Side-chain choices for a minibinder against RimP

The site on ribosome maturation factor RimP, from Bacteroidota, poses a mixed chemical problem. Exposed isoleucine and leucine side chains lie among acids, bases and polar loops, so a binder has to cover greasy patches without stranding the charges and hydrogen-bonding groups beside them.

Target sequence: MDYAKIESAVDNAANDNGAFLVELELKPNNIIVAYVDSDKGLSIDQIKMINRQIESDLDRDVEDFNLTVSSPDLNRPLKIWRQYKKNIGRDLKVKFKDRQEEGMLEKVETDYLVLSIPNKKKSAPNVELEIQFADIAEAKVAIRFKKKF

The binder is a 74-residue miniprotein with two helices.

Starting sequence: SEELASTQRQFRDAQATMRPQVSSFLKREAAEAGKMSPREKRQDDQILQIIKKNYQVELDMYRDAIIEIAEEEQ

Predicted starting complex, target first:
């Protein structure tokens, strides 16, 4: 199957149902995995409607396929700008420029994010760190950032 | 400790969120069973399993954090 055709069908289905496409994986043997998300949290009904619309839009009579529509789990790295936006206020672990920093996601702008990191001086205000998206190798939600190993 | 209590609360909140969603989904699926094709039934079952997996990932992350915090505080 053609990647561009599949991507268009998935993107349209997500957008039509109050969601957005995060990542599309096309695996051997026509296995399609679509990761979708929403700004307010993705409901079961939204996933169900997205799944049915993609199934309807892709013609099984030409080629058979296996479709999975899922939201990313909490441990999956953030991939797109819109995911960062919905996670403002959460703790992130960010790998960039051979560094790793953990802090609260304070701000998301077009080209960069800002982490609020505790100051080494207990009484001092948190340190704000600006990280360019182009420099980010991986970003994840952090449950715990007390220790680094 | 405050960190342990907070993390335990997050774990309980995630469980409390998951349980009614799964229960509500199952009730709707039962109510619609006579109207659904076998293909639609399989799709809905798959969706439920994916949702349960995503919640389990979240619960596992909190549980692992709780264990780490508790071990450090001993």
């Amino acid at each position: 199957m053609d990647y561009a055709k599949i991507e268009s069908a998935v993107d349209n289905a997500a957008n039509d149902n109050g969601a957005f496409l995060v990542e599309l994986e096309l695996k051997p043997n026509n296995i399609i995995v679509a990761y979708v998300d929403s700004d307010k949290g993705l409901s079961i009904d939204q996933i169900k409607m997205i799944n049915r619309q993609i199934e309807s839009d892709l013609d099984r009579d030409v080629e058979d396929f296996n479709l999975t529509v899922s939201s990313p789990d909490l441990n999956r790295p953030l991939k797109i700008w819109r995911q960062y936006k919905k996670n403002i206020g959460r703790d992130l672990k960010v790998k960039f420029k051979d560094r790793q920093e953990e802090g609260m996601l304070e701000k998301v702008e077009t080209d960069y994010l800002v982490l609020s990191i505790p100051n080494k001086k207990k009484s001092a205000p948190n340190v704000e760190l600006e990280i360019q998206f182009a420099d980010i190798a991986e970003a994840k939600v952090a449950i715990r950032f007390k220790k680094k190993f | 400790s405050e960190e342990l209590a907070s993390t335990q609360r997050q774990f309980r909140d995630a469980q409390a969120t998951m349980r009614p969603q799964v229960s509500s989904f199952l009730k709707r699926e039962a109510a619609e069973a006579g109207k659904m094709s076998p293909r639609e039934k399989r799709q809905d079952d798959q969706i439920l399993q994916i949702i349960k997996k995503n919640y389990q990932v979240e619960l596992d992350m909190y549980r692992d954090a709780i264990i780490e915090i508790a071990e450090e505080e001993q």

All structures and outcomes here are computed rather than measured, with each mutant judged at the interface of its predicted complex. Every mutant is made from, and compared with, the current lead, meaning the best design so far.

1. With M61->D, predicted affinity falls sharply. In the starting design, this methionine on the binder's second helix rests against RimP's L74, N75 and I143. With aspartate there, the binder cannot be placed reliably, so there are no new contacts to inspect. A short, charged side chain is costly to strip of water and is probably a poor substitute on this largely nonpolar patch. The starting design remains the current lead.

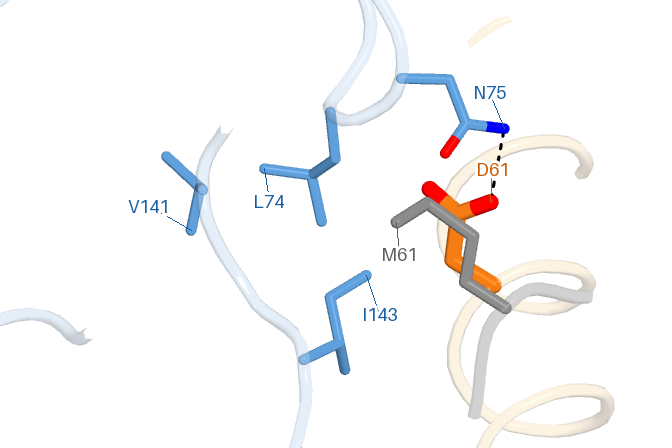
M61->D beside RimP's L74, N75, V141 and I143, with the old side chain in gray, the new one in orange and target residues in blue. These views use one predicted model apiece and draw its polar contacts as dashes; some don't hold up in repeat predictions, and the text doesn't count them.

2. E29->N raises predicted affinity. The glutamate, on the first helix, has no consistent partner on the target, whereas the asparagine just grazes RimP's K48. Elsewhere, the binder's I51 gains contact with the target's I47. The smaller, neutral amide may let the helices settle better, although so light a touch does not fully explain the gain. This mutant becomes the current lead.

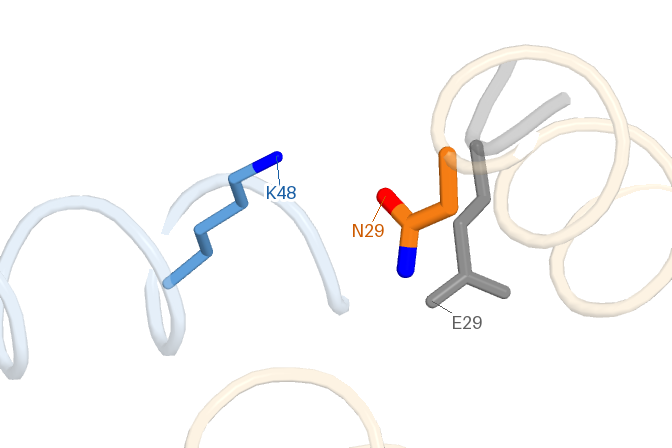
E29->N with RimP's K48.

3. I51->E is predicted to stabilize the complex. The isoleucine, on the second helix, lies against RimP's I44 and I47. Glutamate keeps that packing and adds hydrogen bonds to the backbone and side chain of the target's S71. Its methylene groups appear to cover the hydrophobic patch while its carboxylate reaches the loop beyond. Other contacts shift too: the binder's Q21 and F25 meet RimP's S43 and D45, respectively, while the binder's R39 loses its salt bridge to the target's E55. E51 joins N29 in the current lead.

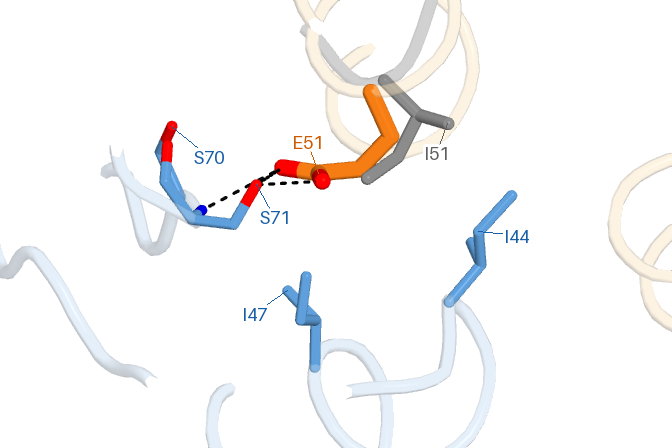
I51->E among RimP's I44, I47, S70 and S71.

4. D13->E leaves predicted affinity about the same. Neither acid at this first-helix position makes lasting contact with the target, so the extra methylene has little to act on. A distant salt bridge appears between the binder's E72 and RimP's K146 without evident benefit. The current lead keeps D13.

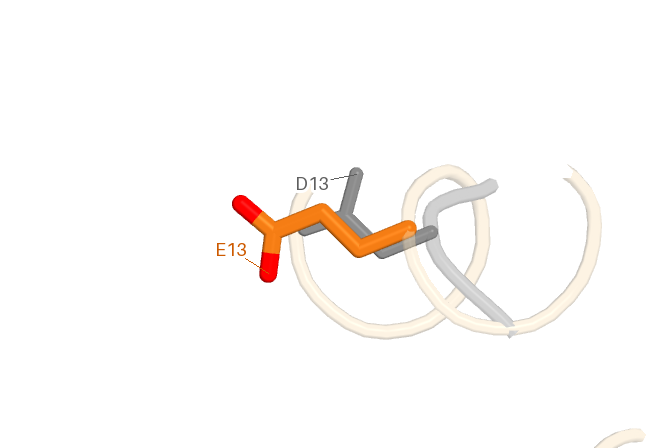
D13->E, with no target residue near enough to be drawn.

5. Q46->R makes little difference to predicted affinity. The glutamine, on the second helix, hydrogen-bonds to T68 in a strand of RimP. Arginine holds that contact and also reaches the target's N66. An added hydrogen bond can be worth little when it must displace water and pin down a flexible side chain, which may be the case here. The mutation is not carried forward.

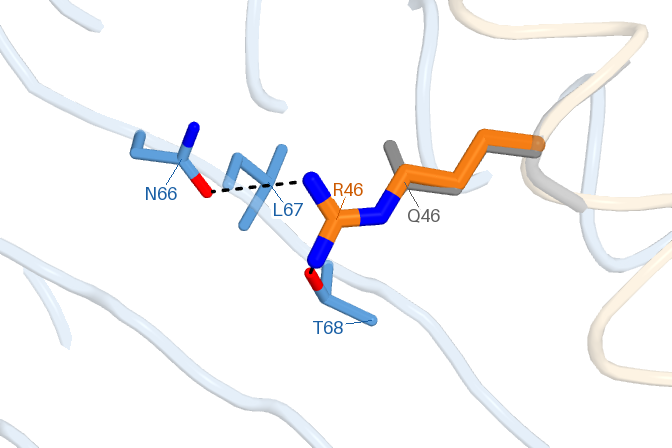
Q46->R alongside RimP's N66, L67 and T68.

6. N54->L gives a poorer predicted binder. From the second helix, the asparagine hydrogen-bonds to the backbone and side chain of RimP's S71 and leans on the target's D73. Leucine retains only the contact with D73, which the binder's V57 no longer touches. The two side chains are similar in shape, so the missing amide is the likely cause: this loop seems to need a polar partner. N54 stays.

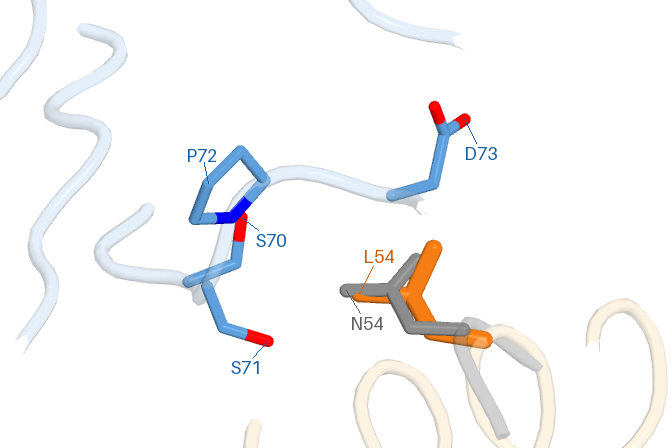
N54->L next to RimP's S70, S71, P72 and D73.

7. For R39->M/D44->N, predicted affinity is essentially unchanged. Both positions are on the second helix. Methionine still lies against RimP's R60, without the positive charge that arginine holds close to it. Asparagine stays against the target's K48 but gives up the aspartate's salt bridges to K48 and R52, while the binder's E32 picks up R52. Relieved repulsion may offset lost attraction, or each change may simply matter little. Neither is kept.

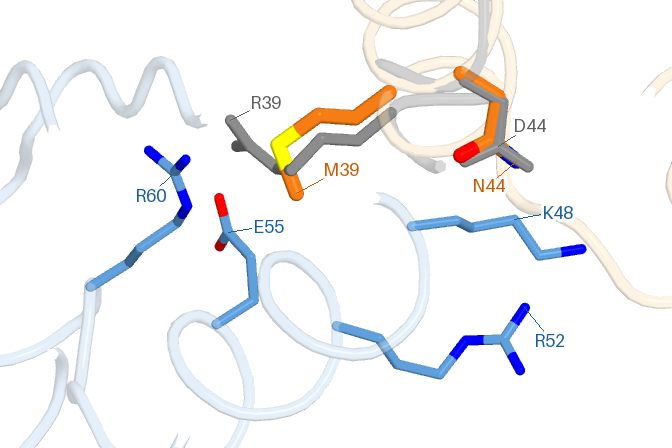
R39->M/D44->N with RimP's K48, R52, E55 and R60.

8. N29->P is predicted to destabilize the complex greatly. In the current lead, this first-helix asparagine hydrogen-bonds to RimP's K48, whereas proline finds no regular partner. The binder's F25 also loses contact with the target's D45, and the binder's D44 loses its salt bridge to K48. Proline lacks the backbone NH that a helix relies on, so local distortion could explain why the damage spreads. The current lead retains N29.

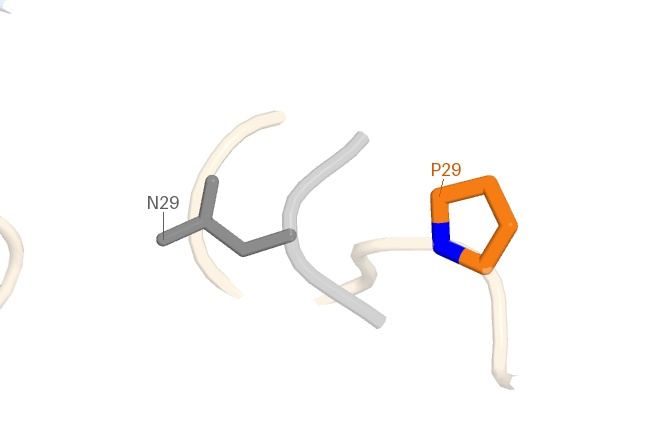
N29->P, with the old binder laid onto the new pose and no target residue near enough to be drawn.

9. Predicted affinity holds roughly level with E32->K/L48->I. On the first helix, lysine forfeits the glutamate's salt bridge to RimP's K48 and finds no steady replacement. On the second, isoleucine sits against the target's I44, which leucine only brushes. Among other shifts, the binder's R39 regains its salt bridge to RimP's E55. Better packing might compensate for the lost charge pair, but the two effects cannot be separated. The current lead is unchanged.

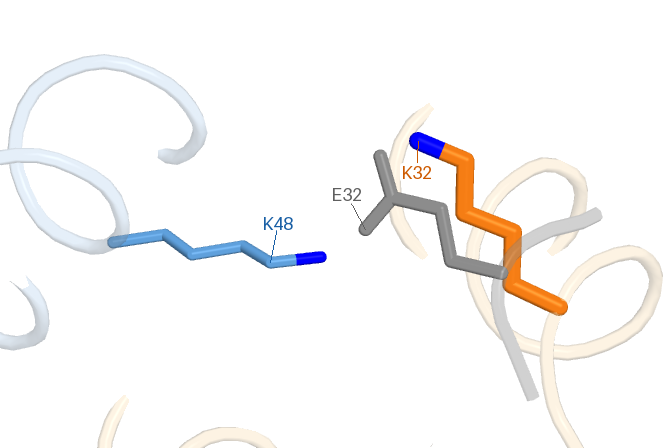
E32->K with RimP's K48.

10. N29->E/I47->K has much lower predicted affinity. In the current lead, N29 hydrogen-bonds to RimP's K48, and the binder's I47, on the second helix, nestles against the target's own I47 and N51. The mutant yields no dependable arrangement of the complex. Forcing a lysine's charge against a hydrophobic residue is a plausible cause, but restoring E29 also undoes an earlier gain, so the lysine cannot be assigned the whole loss. Both mutations are dropped.

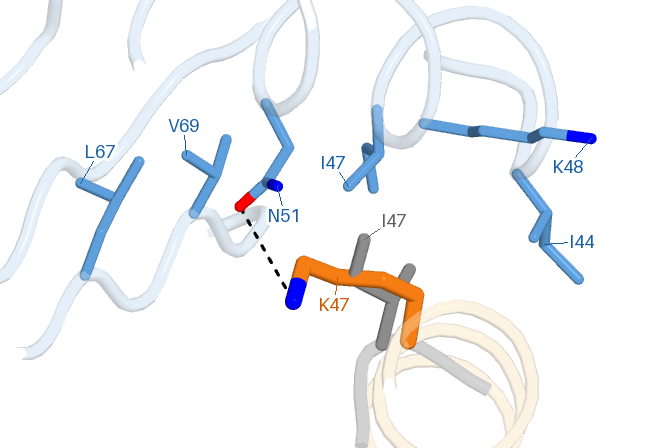
The binder's I47->K among RimP's I44, I47, K48, N51, L67 and V69.

11. E68->Q has no clear effect on predicted affinity. Near the end of the second helix, the glutamate lies along RimP's R144 and forms a salt bridge with it, while glutamine scarcely reaches it. The binder's E3 and E72 also pair with that arginine, which may make this acid dispensable. The current lead keeps E68.

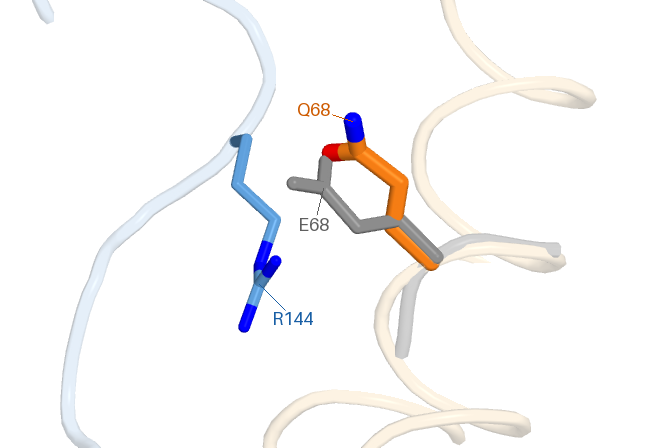
E68->Q beside RimP's R144.

12. With L48->F/V57->P, predicted affinity decreases steeply. Phenylalanine, like the leucine it replaces, only skims RimP's I44. Proline loses the valine's contact with the target's D73, and the neighboring binder residue E58 parts from RimP's L74. Farther away, the binder's E3 and F25 lose contacts too. A proline in the middle of the second helix is the more obvious suspect, though neither mutation is tested alone. Neither is carried forward.

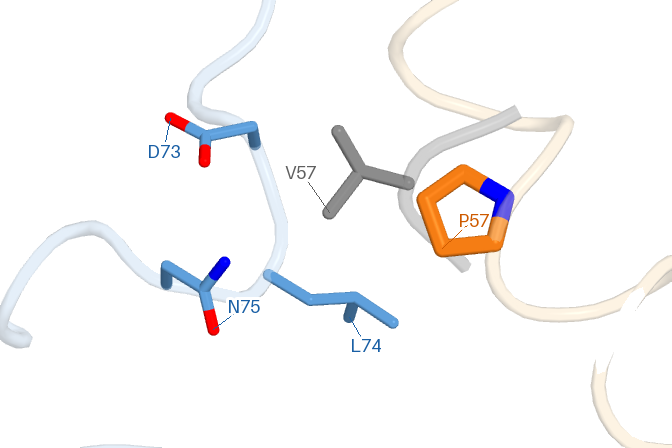
V57->P near RimP's D73, L74 and N75.

13. E58->D is about as good a predicted binder as the current lead. At this second-helix position, both acids touch RimP's L74. Aspartate adds a hydrogen bond to that leucine's backbone, but also brings its negative charge close to the target's D73. The attraction and repulsion may roughly cancel, and E58 stays.

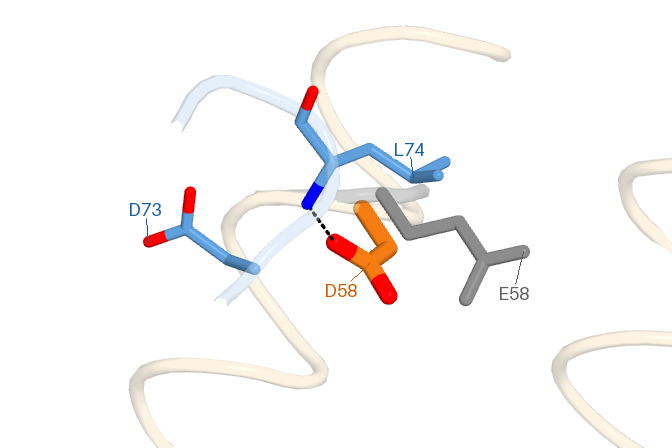
E58->D with RimP's D73 and L74.

14. E51->D lowers predicted affinity by a wide margin. The aspartate still touches RimP's I44, but loses the glutamate's contact with the target's I47 and its hydrogen bonds to S71. Because the charge is the same, the comparison points to reach. Isoleucine here supplies packing alone, glutamate supplies packing and hydrogen bonds, and aspartate seems a methylene too short to do either job properly. The current lead retains E51.

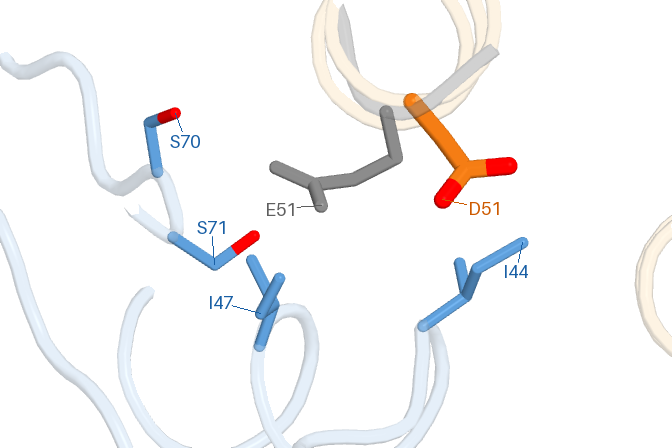
E51->D among RimP's I44, I47, S70 and S71.

15. After E40->D, predicted affinity hardly moves. Either acid, early in the second helix, rests against RimP's R52 and forms a salt bridge with it. A long, flexible arginine can probably adjust to a shorter partner in a way that the loop backbone facing binder position 51 cannot. The mutation is not kept.

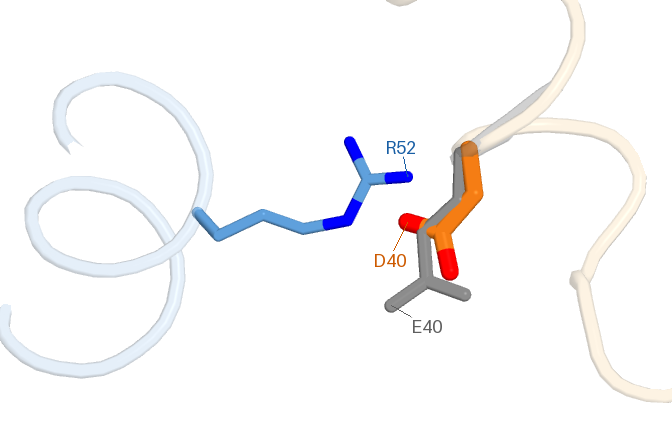
E40->D beside RimP's R52.

16. P20->R/R28->N increases predicted affinity. Both positions are on the first helix. Asparagine at 28 hydrogen-bonds to RimP's D45, which the current lead's arginine only grazes, and the binder's E32 gains a salt bridge to the target's R52. Position 20 has no persistent target contact before or after, but removing a proline may make the helix more regular. Either mutation, or both, could be responsible, and the pair enters the current lead together.

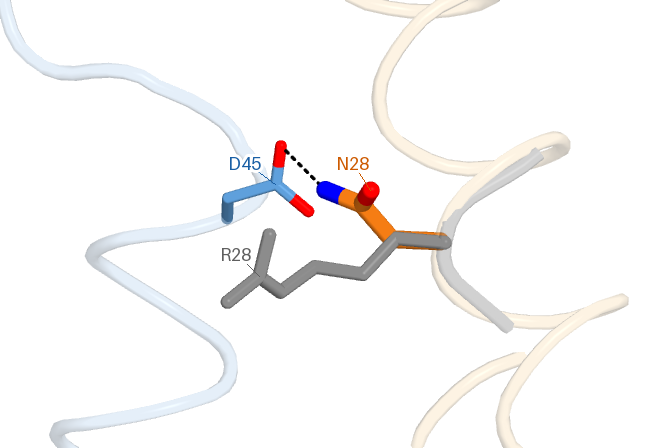
R28->N with RimP's D45.

17. F25->L/E51->D is a far poorer predicted binder. On the first helix, phenylalanine spans RimP's I44, D45 and K48, of which leucine reaches only I44. Aspartate at 51 again loses the target's I47 and S71, and the binder's Y55 comes away from I44. Since E51->D causes a large fall by itself in mutant 14, it could account for this result, leaving the cost of the leucine unknown. The current lead stands.

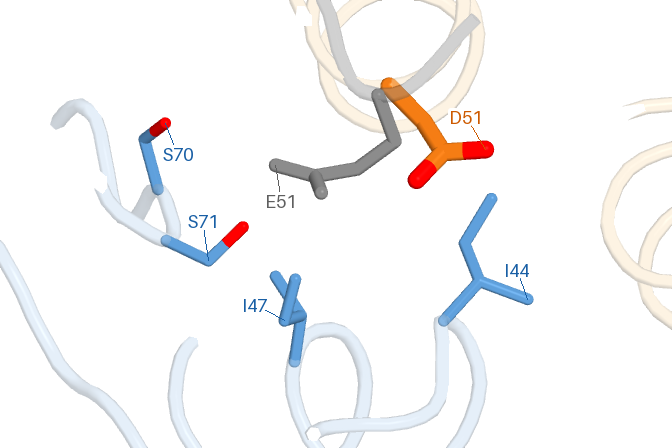
E51->D in the double mutant, with RimP's I44, I47, S70 and S71.

The best design overall is mutant 16, which differs from the start by P20->R/R28->N/E29->N/I51->E. Its predicted affinity is far higher than that of the starting design, and its interface is modelled with confidence.

Final sequence: SEELASTQRQFRDAQATMRRQVSSFLKNNAAEAGKMSPREKRQDDQILQIEKKNYQVELDMYRDAIIEIAEEEQ

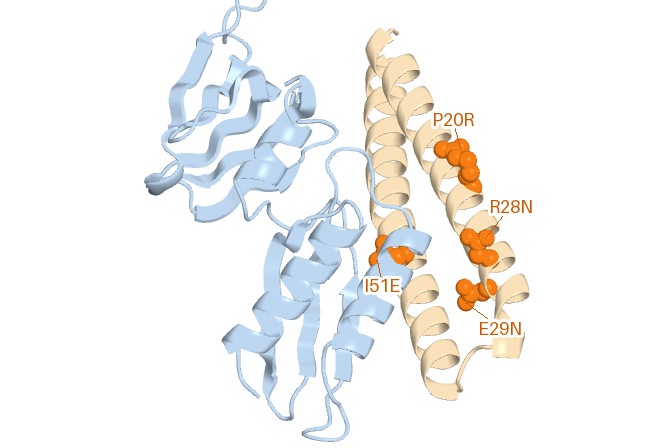
The whole final complex, with RimP in pale blue, the binder in pale orange and the side chains that differ from the start as orange spheres.

What the predictions favor against RimP is polar side chains that reach the target's S71 loop, flanked by hydrophobic packing. Binder position 51 does best with glutamate, which is long enough to cross RimP's I44 and I47 and still hydrogen-bond to S71, and position 54 prefers asparagine to leucine for meeting the same serine. On one flank, position 61 favors a nonpolar side chain, here methionine, against the target's L74 and I143. On the other, the binder's I47 and F25 cover a RimP helix, although neither is varied alone. Along the first helix, the favored design presents asparagines at 28 and 29 to RimP's D45 and K48, with the evidence for N28 tied to the replacement of P20.

The predictions are more forgiving of the outlying charged and polar contacts, tolerating the changes tried at binder positions 32, 39, 40, 44, 46, 58 and 68. They argue against aspartate at 51 or 61 and against losing the amide at 54. With less certainty, they also argue against a charge at 47 and against proline anywhere in the helical stretches that meet the target.